# Swapping residues in a minibinder against bis(5'-nucleosyl)-tetraphosphatase

The target is bis(5'-nucleosyl)-tetraphosphatase (symmetrical) from Eubacteriales.

Target sequence: MWSKEQILQHLKENLKESRYNHTLGVVDMAKRLADINGVDQERAELAALIHDCAKNLHIDELFKILQDNSIEVDEIERISPQLLHGKVGAVLGEKLMNISDKEILSAVKYHTTGKANMSTLEKIIYIADYIEPNRNFDGVDKLREITIENLDRGVLGGIDNTLVYIIKNGGLIHPNTVEARNYLINTLKEVNK

Starting binder sequence: DEERLRELAAELFIAFRYYGYDPEFLKKLLGEDGELTEETEEALKYMSENDREEFEDFLEEFQ

Modelled complex:
Amino acid sequence: MWSKEQILQHLKENLKESRYNHTLGVVDMAKRLADINGVDQERAELAALIHDCAKNLHIDELFKILQDNSIEVDEIERISPQLLHGKVGAVLGEKLMNISDKEILSAVKYHTTGKANMSTLEKIIYIADYIEPNRNFDGVDKLREITIENLDRGVLGGIDNTLVYIIKNGGLIHPNTVEARNYLINTLKEVNK
Amino acid sequence: DEERLRELAAELFIAFRYYGYDPEFLKKLLGEDGELTEETEEALKYMSENDREEFEDFLEEFQ
Repeated sequence: MWSKEQILQHLKENLKESRYNHTLGVVDMAKRLADINGVDQERAELAALIHDCAKNLHIDELFKILQDNSIEVDEIERISPQLLHGKVGAVLGEKLMNISDKEILSAVKYHTTGKANMSTLEKIIYIADYIEPNRNFDGVDKLREITIENLDRGVLGGIDNTLVYIIKNGGLIHPNTVEARNYLINTLKEVNK
Repeated sequence: DEERLRELAAELFIAFRYYGYDPEFLKKLLGEDGELTEETEEALKYMSENDREEFEDFLEEFQ
């Protein structure tokens, strides 16, 4: 497995400065949420470091990497190929950086769309990407407060914000995001019983 | 109106994070001359410097 130093150097060479700064922000938030939620901070840091490693790749290169590794592209991803950066990032984490932790790779793979039954690490990476310290969109401070108090409610809030804006703008919704929301809603109902 | 501009900035951020590039969404940000609408340009001021730079870099690739 690559060292942290090797990963950081790769990111500096392959990401624009703004994306690199975002990645460091996600590391900071993910480690904080990991500490609060009983997840290994080093695992959270690694997942955060690599989550966007494919972000600045050209779309043709995203498709080529997936094809070379026999990984399927679904209909929504073909229409919105930027969604592929999570899948490609997981491939690079596994094949280039020799990361074998399947939960870390899954957190990278699903960090944009979410999925049904996300692990605590997967939830942390999903919401950390959304609320990391460099974000200043309206409502982000409140969402940070909610997330620190209850990770599941924070993730639900991020998903809901995303779905509201997608629907308002007439965009396509990836089924994974719907399934992620449904799973969280049902989980929160069971806890409140 | 500041509240509307902040809402539009949040919409830009979310669209960017989820879609990356979506020609139909981006067309809503442009006027008939192919330039960013005045409202969109004002909304960019309510994004963080980091998020604004990412949005602007993305627009250069689109155009």

Every structure and outcome here is a computed prediction, with nothing measured in a lab.

## Trial 1: E to N at position 54

What happens when a glutamate in the binder's fourth helix becomes a shorter, neutral asparagine?

The modelled interface holds level, and the starting design remains the parent sequence, the best so far and the base for the next swap. E54 forms a salt bridge with the target's R19 and hydrogen-bonds to S18, while N54 reaches only S18. That salt bridge appears dispensable here.

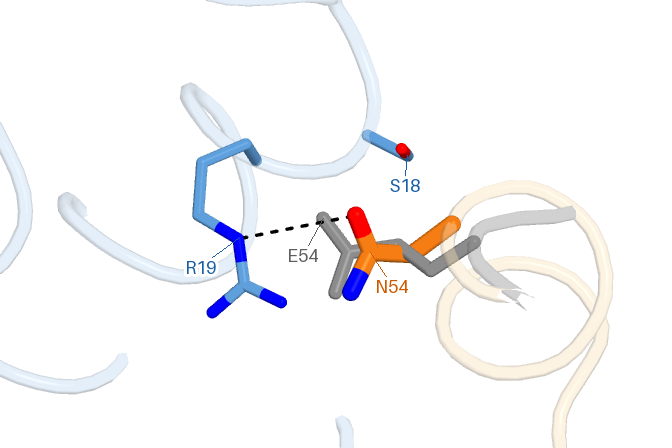
E to N at position 54, with the old side chain in gray, the new one in orange and target residues S18 and R19 in blue. Each close-up shows one of several predicted models, with close polar atoms joined by dashes; the description keeps to bonds found in a majority of the models.

## Trial 2: Y to F at position 46

Does removing a tyrosine's hydroxyl in the binder's third helix matter?

The prediction hardly moves, and the parent sequence stays. Either ring only grazes the target's N136, so the hydroxyl probably has little to do at the interface.

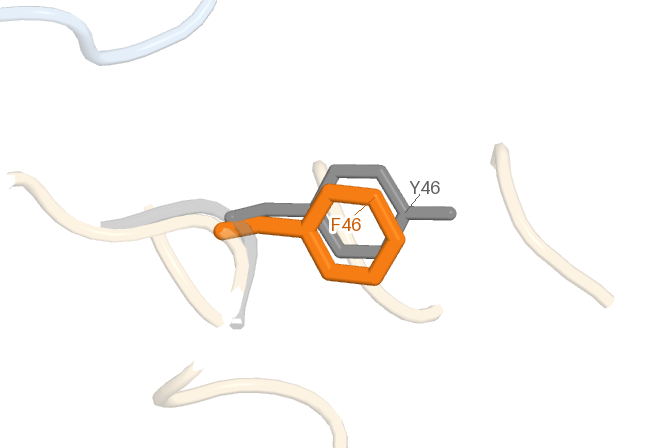
Y to F at position 46, with no target residue near enough to draw.

## Trial 3: Y to G at position 19

How does the binder fare with glycine replacing the tyrosine just past its first helix?

It comes out far ahead in the prediction and becomes the parent sequence. Y19 rests against the target's I166, whereas G19 only brushes S80, Q82 and I166. Elsewhere, the binder's E7 and A10 gain contact with the target's Y165, E7 with a hydrogen bond, while some packing by the binder's E11, I14 and Y18 is lost. Glycine takes little room and allows unusual backbone angles, which may let the first helix settle more favorably.

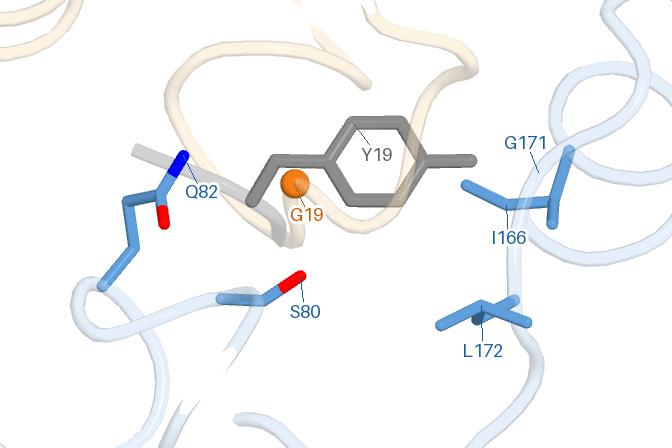
Y to G at position 19, with target residues S80, Q82, I166, G171 and L172.

## Trial 4: F to L at position 13, I to F at 14, N to D at 50 and E to Y at 53

What comes of changing the binder's first and fourth helices together?

The modelled interface deteriorates sharply, and the swaps are dropped. In the parent sequence, F13 lies against the target's Y130, R135 and F137, and I14 against its T162, Y165 and I166. The binder's N50 and E53 both meet the target's S18. The variant cannot be placed reliably, so its contacts are unknown. Reshaping neighboring hydrophobic side chains could spoil the fit, but no single swap can be blamed.

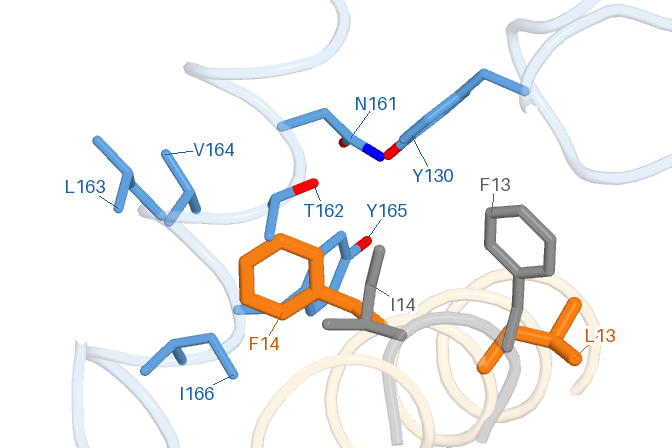
I to F at position 14 and F to L at 13, with the variant laid onto the earlier design's pose near target residues including Y130, T162, Y165 and I166.

## Trial 5: R to Q at position 6

What is the effect of neutralizing this arginine in the binder's first helix?

There is little predicted effect, so the parent sequence stands. R6 forms a salt bridge with the target's D138, and Q6 still touches that residue without the charge pairing. Surface salt bridges often add little because water competes for both partners, which may apply here.

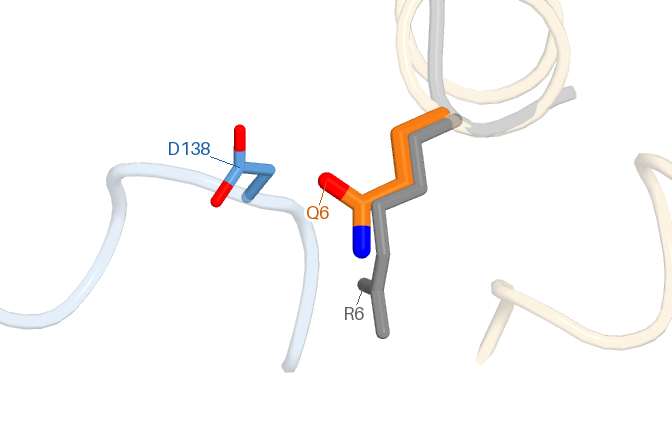
R to Q at position 6, beside target residue D138.

## Trial 6: Y to K at position 21

How does lysine compare with tyrosine in the loop after the binder's first helix?

Lysine comes out behind in the prediction and is not kept. Y21 sits against the target's Y165, I166 and N169, while K21 finds no lasting partner. Some contacts appear elsewhere, but the binder's E7 loses its hydrogen bond to the target's Y165. A flexible, charged chain is probably a poor substitute for a ring on this largely nonpolar patch.

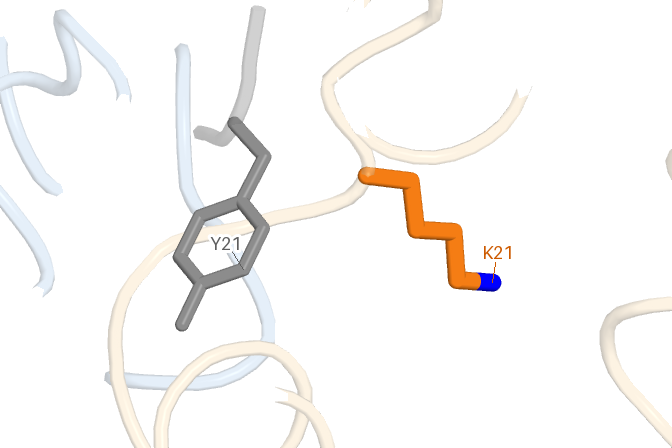
Y to K at position 21, with the old binder laid onto the new pose and no target residue close enough to draw.

## Trial 7: F to A at position 16

What follows when a phenylalanine in the binder's first helix shrinks to alanine?

The modelled interface improves, and A16 joins the parent sequence. F16 only skims the target's R19, K55, Q82 and R135, and A16 retains a faint contact with Q82. Meanwhile, the binder's E54 gains packing against the target's K55, and E61 against its I59. Removing a bulky ring from polar surroundings may let the fourth helix draw closer.

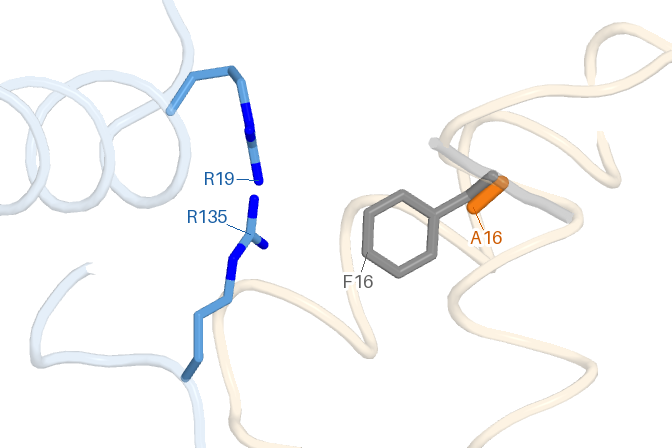
F to A at position 16, with target residues R19 and R135.

## Trial 8: R to K at position 6

Does it matter which positive side chain the binder carries here?

The two finish about even in the prediction, and R6 stays. K6 gives up the salt bridge to the target's D138 and has no persistent contact of its own. Together with the glutamine result, this suggests that the interface depends little on position 6.

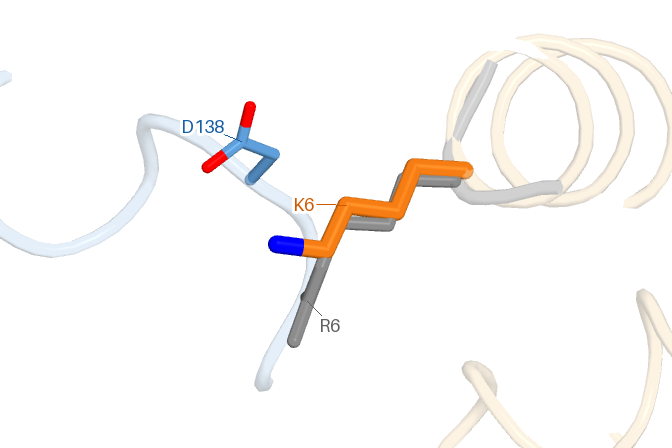
R to K at position 6, with target residue D138.

## Trial 9: A to M at position 10, G to A at 20, D to S at 22 and E to Y at 61

How do swaps across the binder's first helix, the following loop and the fourth helix play out?

The variant comes out ahead in the prediction, and all four enter the parent sequence. M10 keeps alanine's contact with the target's Y165 and also reaches F137, aromatic partners that suit a flexible, nonpolar chain. Y61 adds the target's P81 to the I59 contact that glutamate makes.

In the loop, G20's backbone hydrogen bonds to the target's S80 and L172 give way to A20's bond to N169 and packing against I166. Where D22 makes only glancing contact, S22 hydrogen-bonds to the backbone of the target's N169 and leans on G170. Any of these could help, but the trial does not separate them.

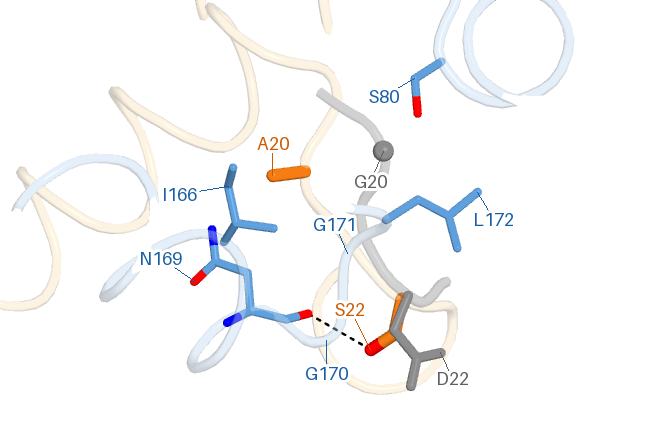
G to A at position 20 and D to S at 22, with target residues S80, I166, N169, G170, G171 and L172.

## Trial 10: E to W at position 11, Y to N at 21, Y to F at 46 and N to Q at 50

Where does this mix of aromatic and amide swaps leave the binder?

It falls behind in the prediction, and the parent sequence is retained. W11 touches the target's Y165 and N169 but cannot form E11's salt bridge with K168. N21 trades tyrosine's now faint contacts for a backbone hydrogen bond to the target's S80, and neighboring A20 loses its bond to the target's N169. Q50 exchanges hydrogen bonding with the target's R19 for E132. F46 stays peripheral and made no difference alone, so the cause more likely lies among the other swaps.

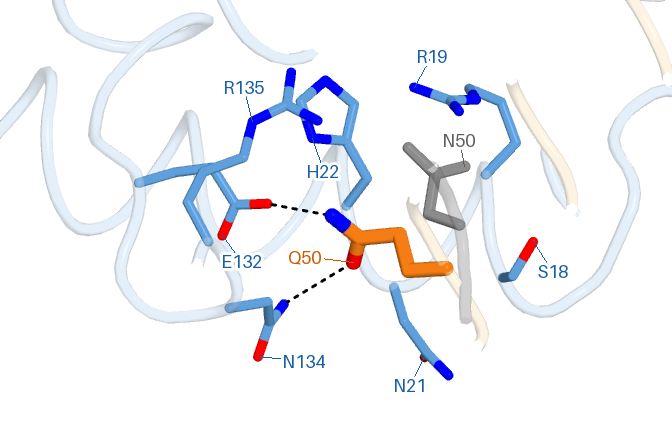
N to Q at position 50, with target residues including S18, R19, H22 and E132.

## Trial 11: N to Y at position 50

What does a large ring do near the start of the binder's fourth helix?

It leaves the prediction about the same and is not adopted. Like N50, Y50 lies against the target's S18, R19 and H22. It loses the hydrogen bonds to R19, but bonds to the target's D52 and touches R135, so gains and losses may cancel.

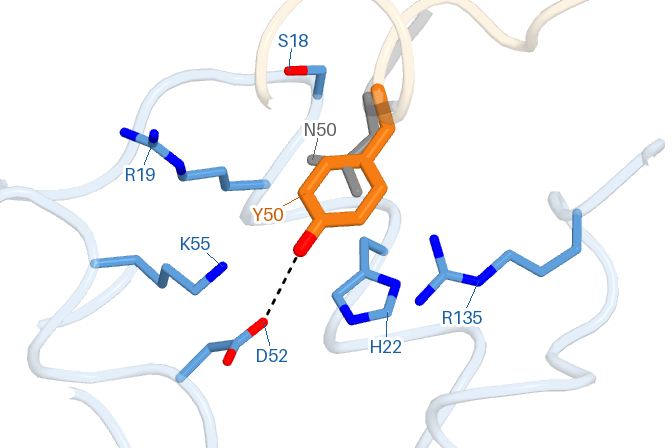
N to Y at position 50, with target residues S18, R19, H22, D52, K55 and R135.

## Trial 12: E to W at position 7

How does tryptophan do in place of this glutamate in the binder's first helix?

The modelled interface deteriorates, so E7 stays. Glutamate hydrogen-bonds to the target's Y165, forms a salt bridge with K168 and lies against both. Tryptophan keeps only the packing with Y165. Since this swap comes alone, it suggests that the polar interactions matter and aromatic bulk cannot replace them.

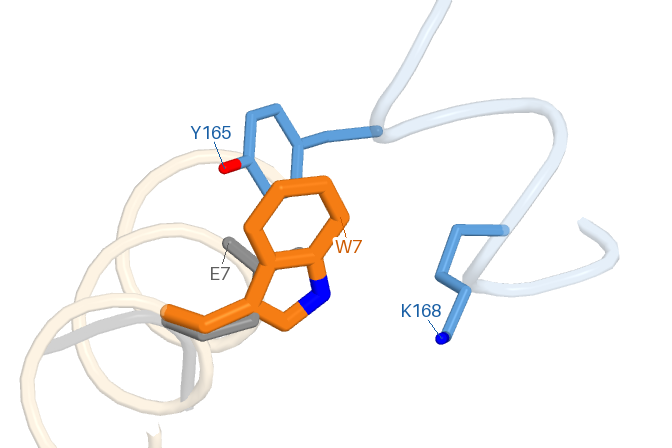
E to W at position 7, beside target residues Y165 and K168.

## Trial 13: I to V at position 14

What if this hydrophobic side chain in the binder's first helix loses a carbon?

The prediction is essentially unchanged, and the parent sequence keeps I14. Valine no longer reaches the target's T162 but still meets Y165 and I166, which seems to be enough.

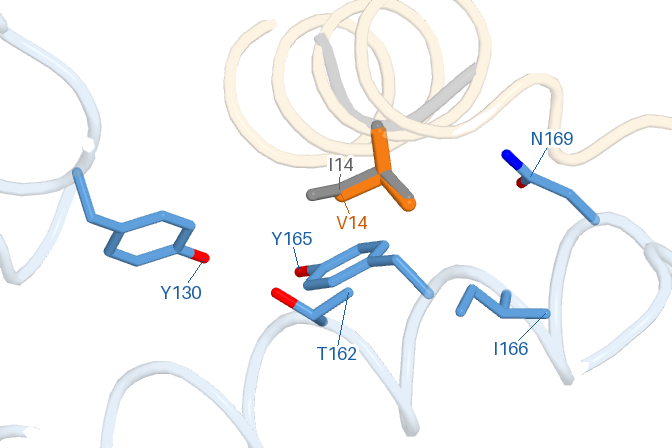
I to V at position 14, with target residues Y130, T162, Y165, I166 and N169.

## Trial 14: N to Q at position 50

What does the longer amide do when it is the binder's only swap?

The modelled interface holds steady, and N50 remains. Q50 keeps contact with the target's S18 and H22 and hydrogen-bonds to E132 instead of R19. The setback in trial 10 therefore more likely stems from the binder's W11, its N21 or the swaps in combination.

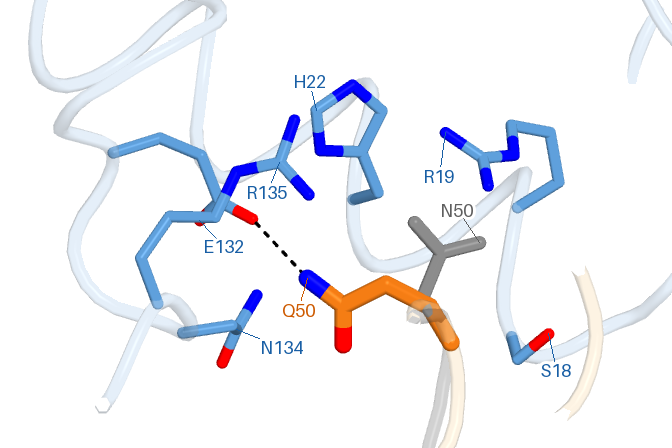
N to Q at position 50, with target residues S18, R19, H22, E132, N134 and R135.

## Trial 15: E to R at position 11

How does the binder respond to a charge reversal in its first helix?

It comes out level in the prediction, and the swap is left aside. R11 loses glutamate's salt bridge with the target's K168, but stays against Y165 and hydrogen-bonds to N169 and the backbone of K168. Arginine's long, hydrogen-donating side chain may make up for the lost charge pair.

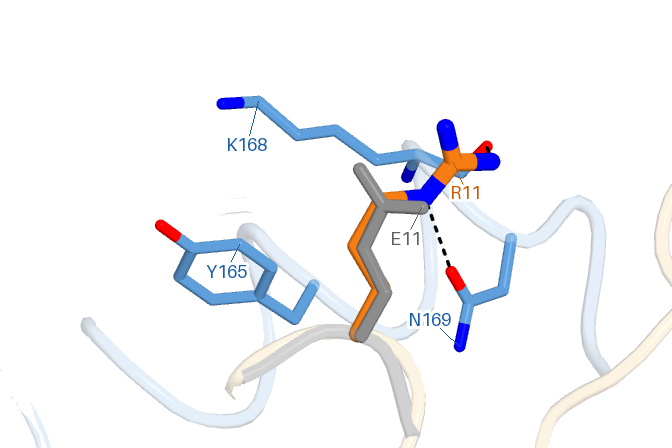
E to R at position 11, with target residues Y165, K168 and N169.

## Trial 16: Y to N at position 18

What happens when the tyrosine ending the binder's first helix becomes asparagine?

Little changes in the prediction, and Y18 is retained. Tyrosine nestles against the target's L83, T162 and I166 and hydrogen-bonds to T177 and the backbone of H174, whereas N18 makes only light contact. The contacts do not explain why this loss costs so little.

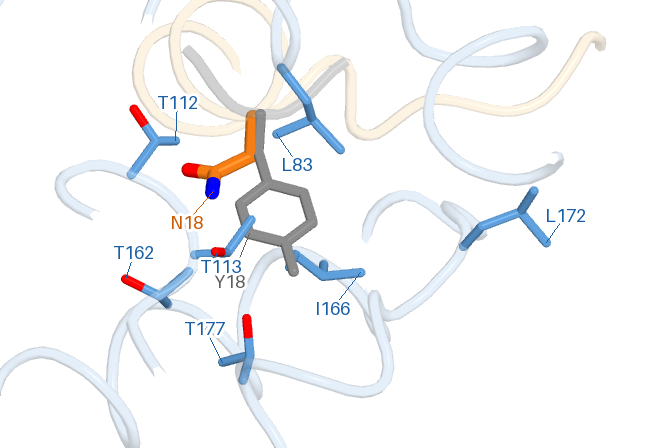
Y to N at position 18, with target residues including L83, T162, I166 and T177.

## Trial 17: Y to W at position 46, N to D at 50, E to Y at 53 and E to K at 54

What results from redistributing bulk and charge over the binder's third and fourth helices?

The variant comes out far behind in the prediction and is discarded. E54 forms salt bridges with the target's R19 and K55, while K54 puts a positive charge near both and near R135. D50 replaces hydrogen bonds to the target's R19 with a salt bridge, Y53 touches its S18 without glutamate's hydrogen bond, and W46 remains marginal.

Repulsion at position 54 is a plausible cause, since neutral asparagine was tolerated there in the starting design. However, the binder's D50 and Y53 also appear in trial 4, another large setback, so they cannot be cleared.

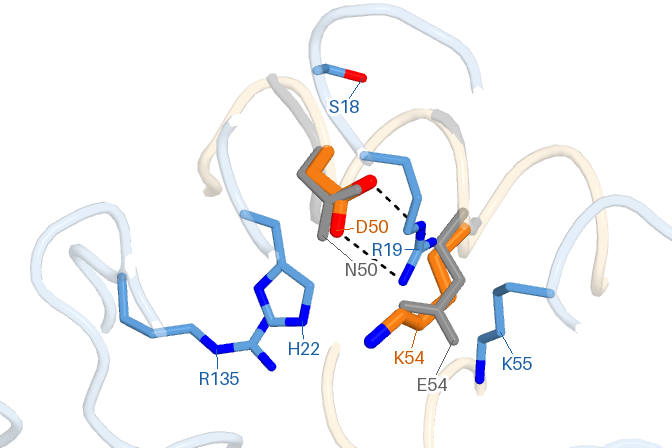
N to D at position 50 and E to K at 54, with target residues S18, R19, H22, K55 and R135.

## Trial 18: E to D at position 53

Does the length of this acidic side chain in the binder's fourth helix matter?

The prediction shows no real difference, and the parent sequence stands. Both acids hydrogen-bond to the target's S18, so the shorter one apparently reaches far enough.

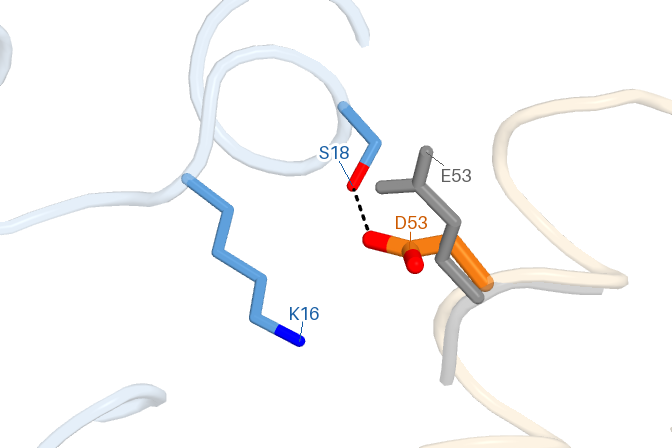
E to D at position 53, with target residues K16 and S18.

## The overall best design

The design from trial 9 is the best, far ahead of the start in the prediction. It carries M10, A16, G19, A20, S22 and Y61.

Final binder sequence: DEERLRELAMELFIAARYGAYSPEFLKKLLGEDGELTEETEEALKYMSENDREEFEDFLEYFQ

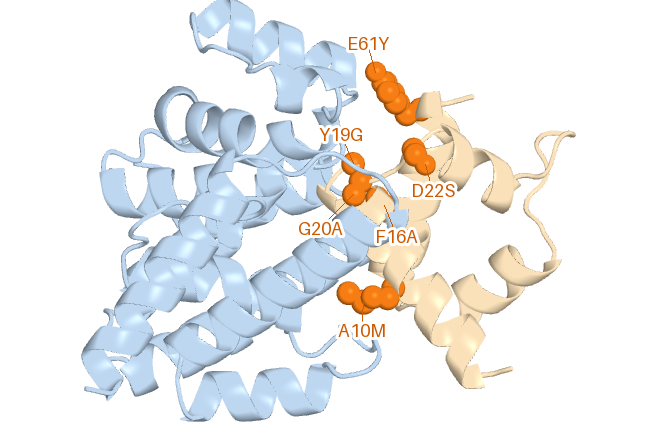
The whole final complex, with the target in pale blue, the binder in pale orange and side chains that differ from the start as orange spheres.

## What does this target want from a binder?

The predictions favor a first helix that lays nonpolar side chains at positions 10, 13 and 14 across the target's Y130, F137, Y165 and I166, with glutamate at position 7 engaging its Y165 and K168. They also favor small residues at binder positions 16 and 19, each supported by a single swap, with glycine at 19 giving the large gain. The binder's A20 and S22 by the target's N169, and Y61 against its I59 and P81, are supported only as a group with M10.

The fourth helix presents the acidic D51, E54 and D57 to the target's basic R135, R19, K55 and K16. Binder positions 6, 11, 14, 18, 46, 50, 53 and 54 tolerate the single swaps tried, so a modelled contact is not necessarily an essential one.

The predictions disfavor tryptophan at position 7, and lysine at 21 in a design where tyrosine there lies against the target. Less certainly, because these swaps came in groups, they argue against a positive charge at 54, D50 with Y53, L13 with F14, and W11 with N21.